An antibody against this site on the phage PhiH1 repressor protein faces a largely helical surface rich in acids and amides. Those groups are well served by water, so a binder has to replace the hydrogen bonds it displaces while reaching the nonpolar side chains among them. Everything described here, structures and binding outcomes alike, was computed rather than measured in an assay.

Target sequence: MKPADTYILEFMAQTQAKLKPASIALNVPYSPNWVGQRCRELAKRGLLEHDSENGAYTITENGISVAEREIDAGELEDDGDEE

Starting antibody Fv: VH: EVQLQESGPSLVKPSQTLSLTCSVTGDSVSSGSASWIRKFPGNKLEYMGYIFLSGSAIYHPSLKSRISITRDTSKNQHYLQLSSVTTEDTATYYCANSFLRYWGEGTLVTVSA VL: DIVLTQSPATLSVTPGDSVSLSCRASQSISNKLHWYQQKSHESPRLLIKYASTSMSGIPSRFSGSGSGTDFTLSINSVETEDFGMYFCQQSAAQIYTFGGGTKLEIK

Numbering is sequential along each chain; H: and L: mark the binder's heavy and light chains, and unprefixed residues belong to the target. In the starting model, CDR-H2 lay against Tyr7, Glu10, Phe11 and Gln14, CDR-H3 reached Ala13 and the helix around Ile71, and the light chain met Gln14, Gln16 and Glu68. Each mutant was built on and compared with the baseline, the best design up to that point.

The first mutant combined H:L53H, H:R101F and L:Y50H, and its predicted binding was far inferior to the baseline's. H:Leu53 in CDR-H2 had packed against Tyr7 and Glu10, L:Tyr50 in CDR-L2 had hydrogen-bonded to Glu68, and H:Arg101 had no lasting contact. The mutant could not be placed reliably on the target. Histidine may have been too polar for the first position or too short for the second, but no replacement could be singled out.

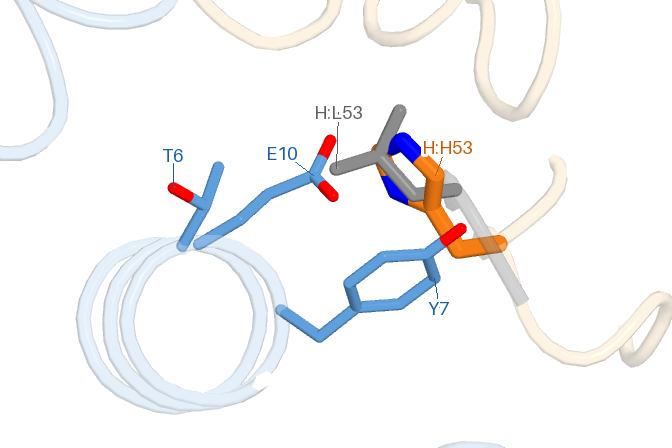
H:L53H near Thr6, Tyr7 and Glu10, with the old side chain gray, the new one orange and target residues blue. Each close-up shows one of several predicted models, with close polar atoms joined by dashes; only those that persist from model to model count as bonds in the text.

Binding-wise, the H:F99H mutant was predicted to be severely impaired. H:Phe99 in CDR-H3 had rested against Ala13, Ala67, Glu68, Ile71 and Asp72, with its backbone hydrogen-bonded to Asp72. With histidine, no dependable binding arrangement emerged, suggesting that a smaller, polar ring was a poor match for this partly hydrophobic patch.

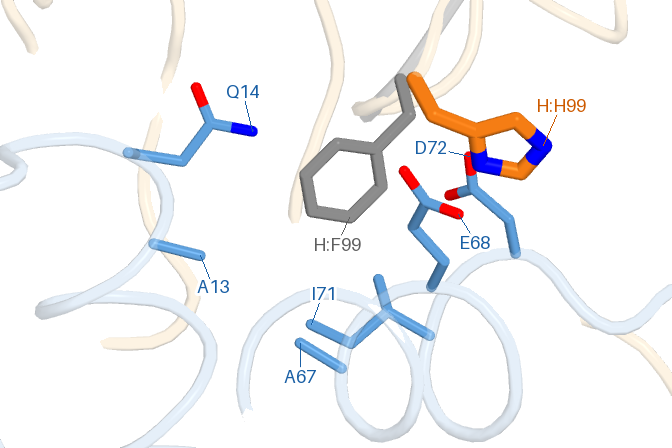
H:F99H laid onto the earlier design's pose, with Ala13, Ala67, Glu68, Ile71 and Asp72.

What H:F99P did, basically, was reduce predicted binding sharply. Again the model settled on no clear placement. Proline lacks both the reach of the phenyl ring and a backbone NH, so it probably compromised the packing and the bond to Asp72 together.

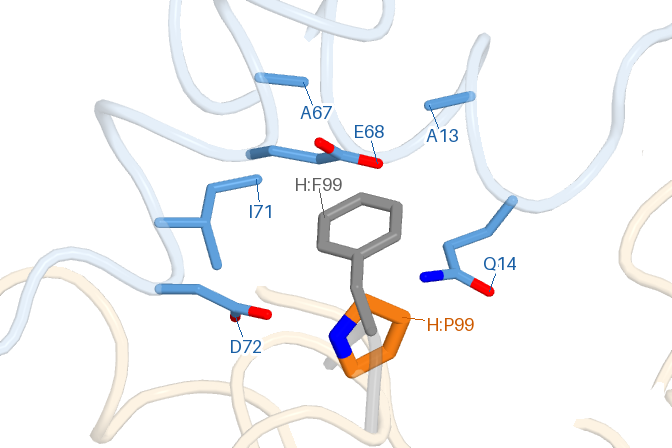
H:F99P laid onto the earlier design's pose, with Ala13, Ala67, Glu68, Ile71 and Asp72.

In terms of modelled binding, H:S54A made the binder superior to the baseline. The CDR-H2 serine had hydrogen-bonded to the backbone of Asn27, whereas alanine packed against Tyr7. A methyl group beside an aromatic ring was apparently worth more than a polar bond competing with water. This mutant became the baseline.

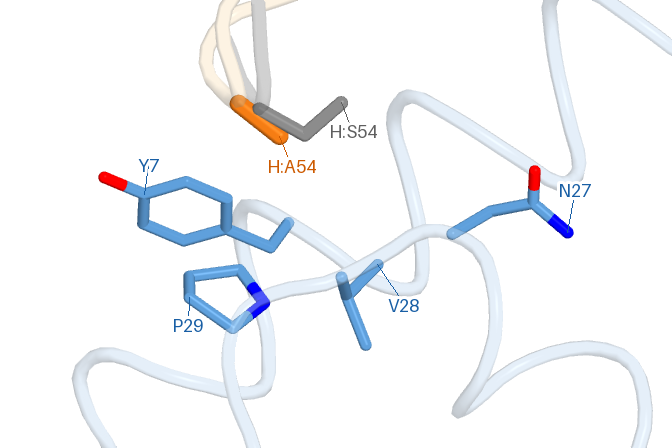
H:S54A with Tyr7, Asn27, Val28 and Pro29.

The mutant carrying H:S31K, L:K32R and L:Y96W was improved in predicted binding. In CDR-H1, H:Ser31 had made no persistent contact, but lysine lay against Glu70 and bonded to its backbone, bringing positive charge to an acidic stretch. L:Arg32 in CDR-L1 kept the lysine's hydrogen bond to Gln16, though not its packing. L:Trp96 in CDR-L3 exchanged the tyrosine's hydrogen bond to Gln14 for packing against it, while L:Gln94 picked up a bond to Gln14 and H:Ser33 regained one to Glu10. The credit could not be divided, and all three replacements entered the baseline.

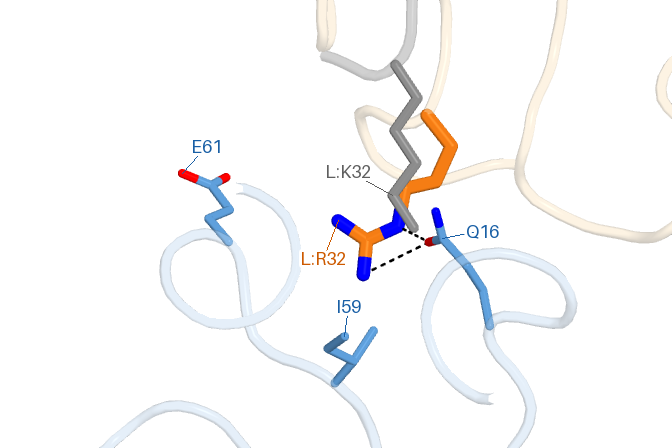
L:K32R with Gln16, Ile59 and Glu61.

L:T53P essentially left predicted binding as it was. Neither threonine nor proline at this CDR-L2 position engaged the target consistently, and the baseline stood.

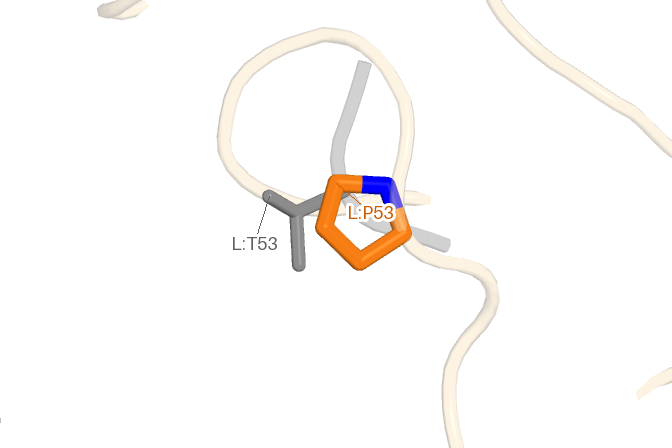
L:T53P, with no target residue close enough to be drawn.

As for H:S98P, it put the binder on par with the baseline in modelled binding. The CDR-H3 serine had bonded to Gln14 through its backbone and to Asp72 through both backbone and hydroxyl. Proline kept the Gln14 bond and packed against Ile71 and Asp72, which plausibly offset the lost polar contacts. It was not adopted.

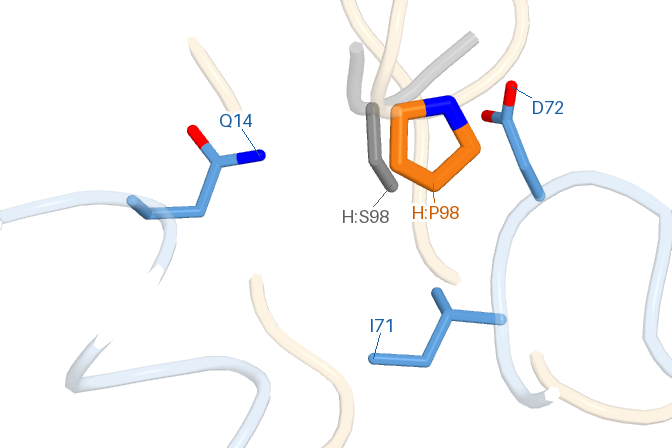
H:S98P with Gln14, Ile71 and Asp72.

Binding-wise, the mutant with H:S98Y and L:N31K was heavily impaired in the prediction. Tyrosine packed against Ile71 but gave up the serine's hydrogen bonds. Its neighbors H:Asn97 and H:Phe99 also lost their bonds to Asp72, and a new salt bridge from H:Arg101 to that residue evidently did not compensate. In CDR-L1, L:Asn31 had only grazed Glu61, and lysine found no regular partner. Disruption of CDR-H3 seemed the likelier cause, although the replacements were not separated.

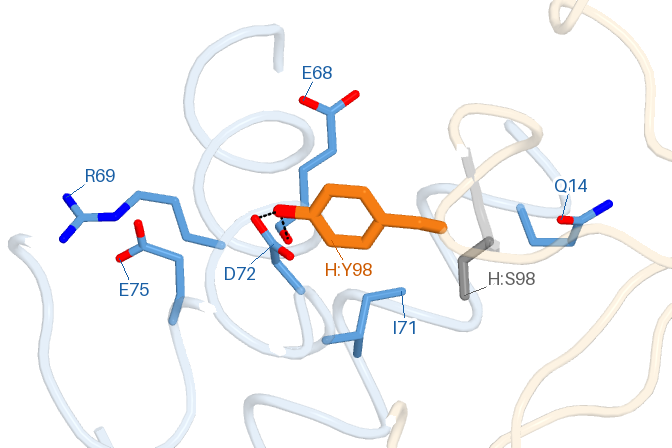
H:S98Y with Gln14, Glu68, Ile71 and Asp72.

What H:S33R did was cut predicted binding drastically. The CDR-H1 serine had hydrogen-bonded to Glu10; arginine lay against Glu10 and Ile71 without forming a salt bridge. The binder shifted, H:Tyr50 and H:Leu53 lost their packing on Glu10, and H:Asn97 lost its packing on Asp72. The charge was complementary, but the side chain was probably too large for the space.

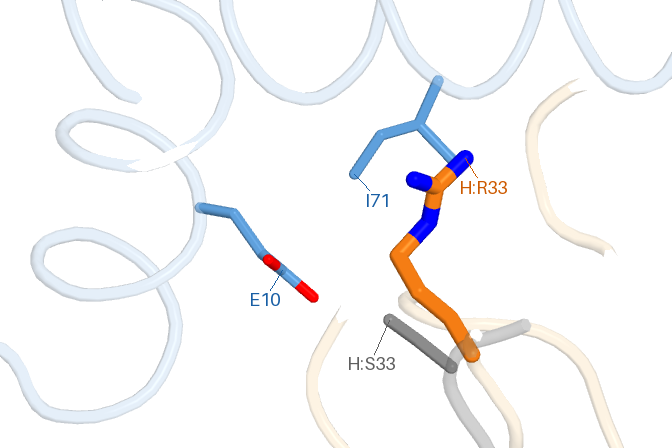
H:S33R with Glu10 and Ile71.

In terms of expected binding, H:S98F with L:A93K left the binder level with the baseline. Phenylalanine kept the backbone bond to Gln14, dropped the bonds to Asp72, and packed against Ala13, Ala67, Glu68 and Ile71. H:Phe99 meanwhile lost its Ala67 contact and its bond to Asp72, so the new ring seemed partly to take over its neighbor's job. Bulk alone therefore could not explain the result of the tyrosine mutant. CDR-L3 position 93 stayed clear of the target with either residue, and neither replacement was kept.

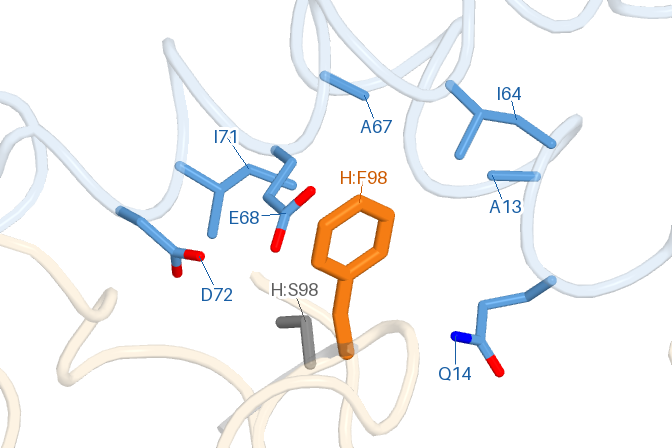
H:S98F with Ala13, Gln14, Ala67, Glu68 and Ile71.

The mutant pairing H:S28G with H:F99L was predicted to be greatly impaired in binding. H:Ser28 in CDR-H1 had bonded to the backbone of Ala73, which glycine merely brushed. Leucine packed against Glu68 and Asp72 but missed Ala13 and Ala67, and hydrogen bonds to Asp72 were lost along H:Asn97 to H:Leu99. Hydrophobicity without the ring's shape may have been insufficient, though the glycine could also have contributed.

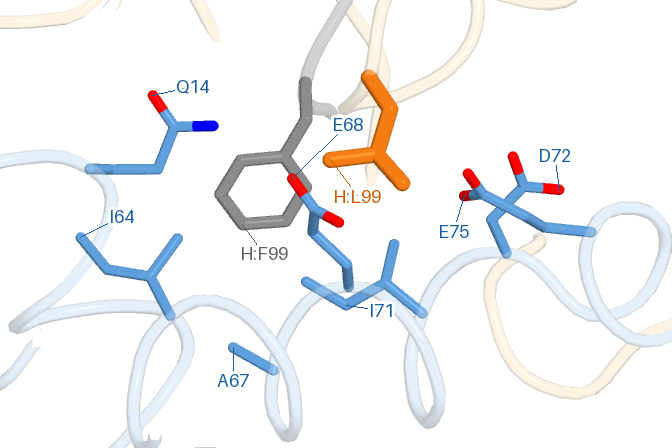
H:F99L with Ala67, Glu68, Ile71 and Asp72.

Together, L:T53P and L:A93P boosted predicted binding. L:Pro53 again stayed off the target, but L:Pro93 packed against Gln16, which alanine had not engaged. Next door, L:Gln94 gained packing and a backbone-to-backbone hydrogen bond with Gln14, while H:Ser33 lost its bond to Glu10. Since L:T53P alone had been neutral, L:Pro93 was the likely contributor, perhaps by stiffening CDR-L3 in a suitable shape. Both prolines joined the baseline.

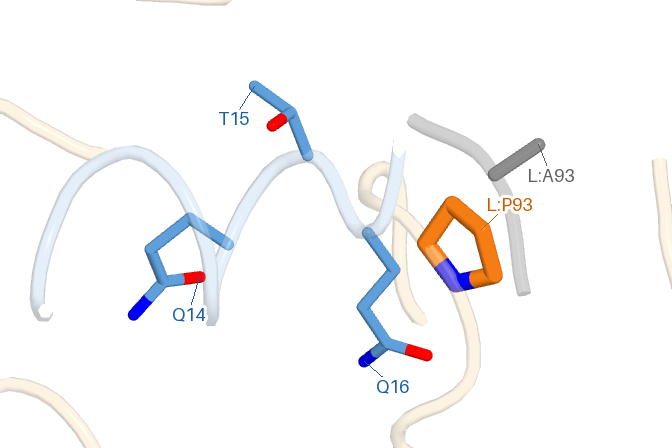
L:A93P with Gln14, Thr15 and Gln16.

For modelled binding, L:Q94A made the binder inferior to the baseline. The CDR-L3 glutamine had packed against Gln14 and bonded to it through both side chain and backbone. Alanine retained none of this, and H:Leu53 also lost contact with Ile71. Because even the backbone bond disappeared, the glutamine side chain probably helped hold the loop against the target.

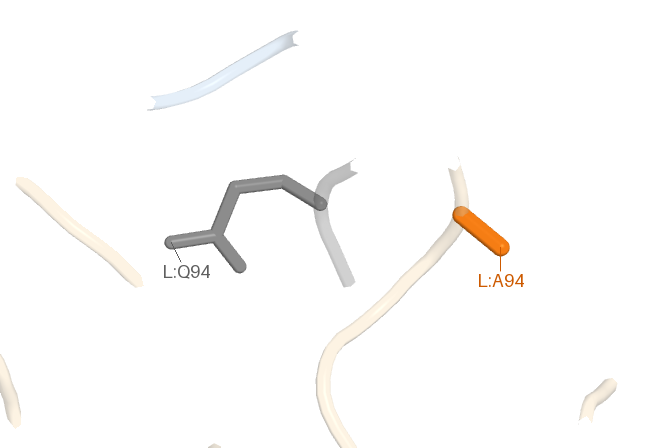
L:Q94A with the old binder laid onto the new pose and no target residue close enough to be drawn.

Binding-wise, the mutant with H:D27E and H:L53R was computed to be badly impaired. H:Asp27 in CDR-H1 had rested against Glu75, a contact that glutamate did not maintain. Arginine kept the leucine's contacts with Tyr7 and Glu10, left Ile71, bonded to Thr6 and formed a salt bridge with Glu10. H:Arg101 also paired with Glu75. However, the binder moved, costing L:Gln94 its bonds to Gln14 and L:Arg32 its packing on Gln16. The new salt bridges apparently came at the expense of the light chain's fit, with neither replacement tested alone.

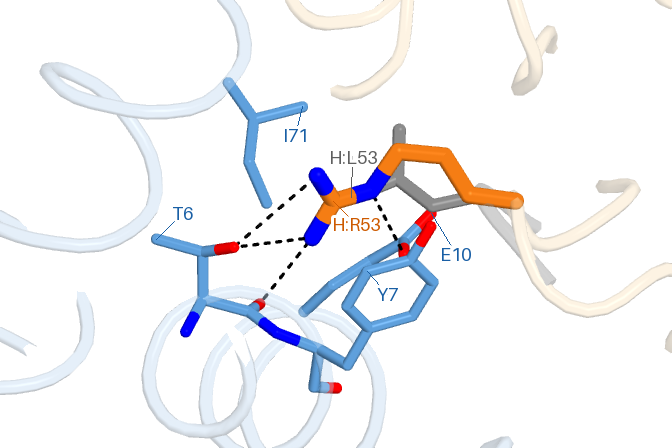
H:L53R with Thr6, Tyr7, Glu10 and Ile71.

What H:K31H and H:F99P did together was lower predicted binding steeply. Histidine lost the lysine's bond to the Glu70 backbone and only skimmed Gly74, while proline kept none of the phenylalanine's contacts. The binder slid, loosening H:Leu53 from Ile71 and both H:Asn97 and H:Ser98 from Asp72. Given its earlier effect alone, H:F99P could account for this, leaving the histidine's cost unknown.

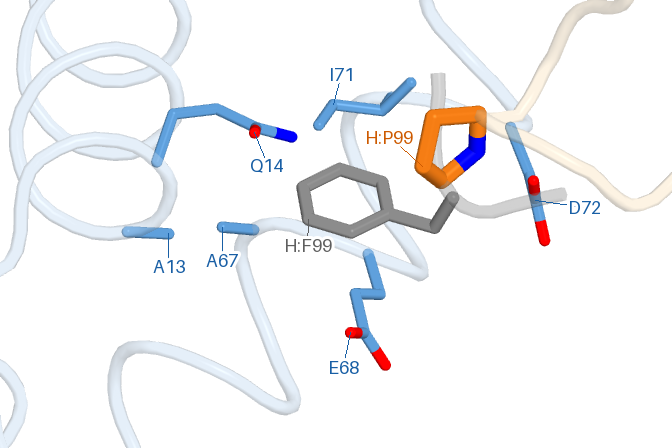
H:F99P with Ala13, Ala67, Glu68, Ile71 and Asp72.

In terms of predicted binding, H:Y50E, L:K49Y and L:P93Y made the binder far inferior to the baseline. H:Tyr50 in CDR-H2 had bonded to Glu10 and packed against it and Gln14, framework L:Lys49 had formed a salt bridge with Glu68, and L:Pro93 had rested on Gln16. No trustworthy complex was obtained. Placing an acid beside Glu10, removing the charge partner of Glu68 and freeing CDR-L3 were all plausible causes.

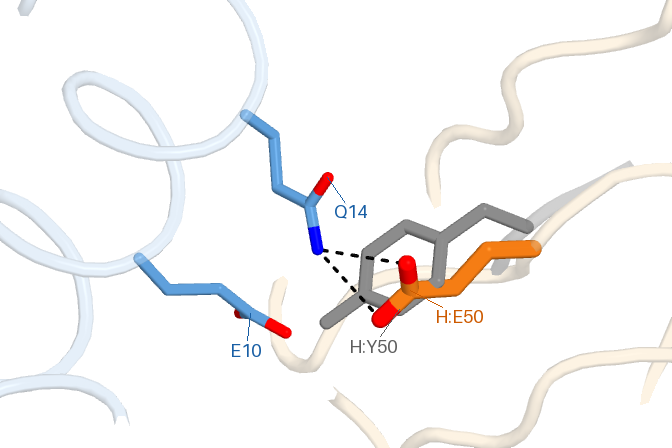
H:Y50E with Glu10 and Gln14.

The best design overall carried H:S31K, H:S54A, L:K32R, L:T53P, L:A93P and L:Y96W. It was predicted to bind far better than the start, with a confidently modelled interface.

Final sequence: VH: EVQLQESGPSLVKPSQTLSLTCSVTGDSVSKGSASWIRKFPGNKLEYMGYIFLAGSAIYHPSLKSRISITRDTSKNQHYLQLSSVTTEDTATYYCANSFLRYWGEGTLVTVSA VL: DIVLTQSPATLSVTPGDSVSLSCRASQSISNRLHWYQQKSHESPRLLIKYASPSMSGIPSRFSGSGSGTDFTLSINSVETEDFGMYFCQQSAPQIWTFGGGTKLEIK

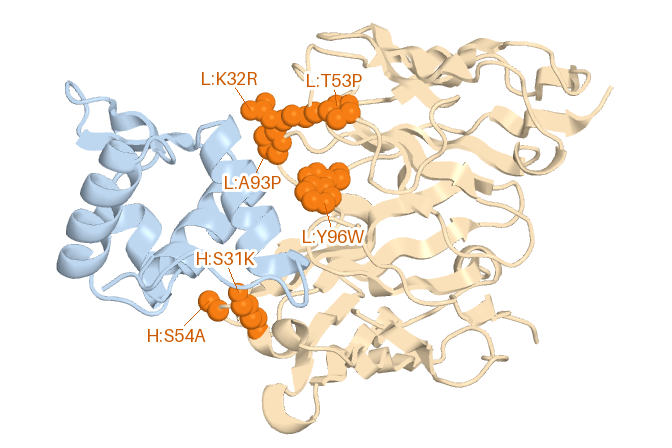
The whole final complex, with the target pale blue, the binder pale orange and side chains that differ from the start as orange spheres.

The predictions favored a phenyl ring at H:99, covering Ala13, Ala67 and Ile71 while its backbone bonded to Asp72. Around Tyr7, Glu10 and Phe11, they favored the aromatic H:Tyr50 and H:Phe52, nonpolar H:Leu53 and H:Ala54, and a small residue at H:33. Gln14 and Gln16 were best served by the amide of L:Gln94, accompanied by L:Pro93, L:Trp96 and L:Arg32. H:Lys31 met the Glu70 backbone, and L:Lys49 and L:Tyr50 partnered Glu68, although none of these was tested alone. H:98 accepted proline or phenylalanine without gain. The predictions argued against losing the H:99 ring, truncating L:Gln94, placing acid beside Glu10, or forcing arginine toward it. Acidic as the site was, the models suggested that added charge was worth little unless the surrounding packing survived.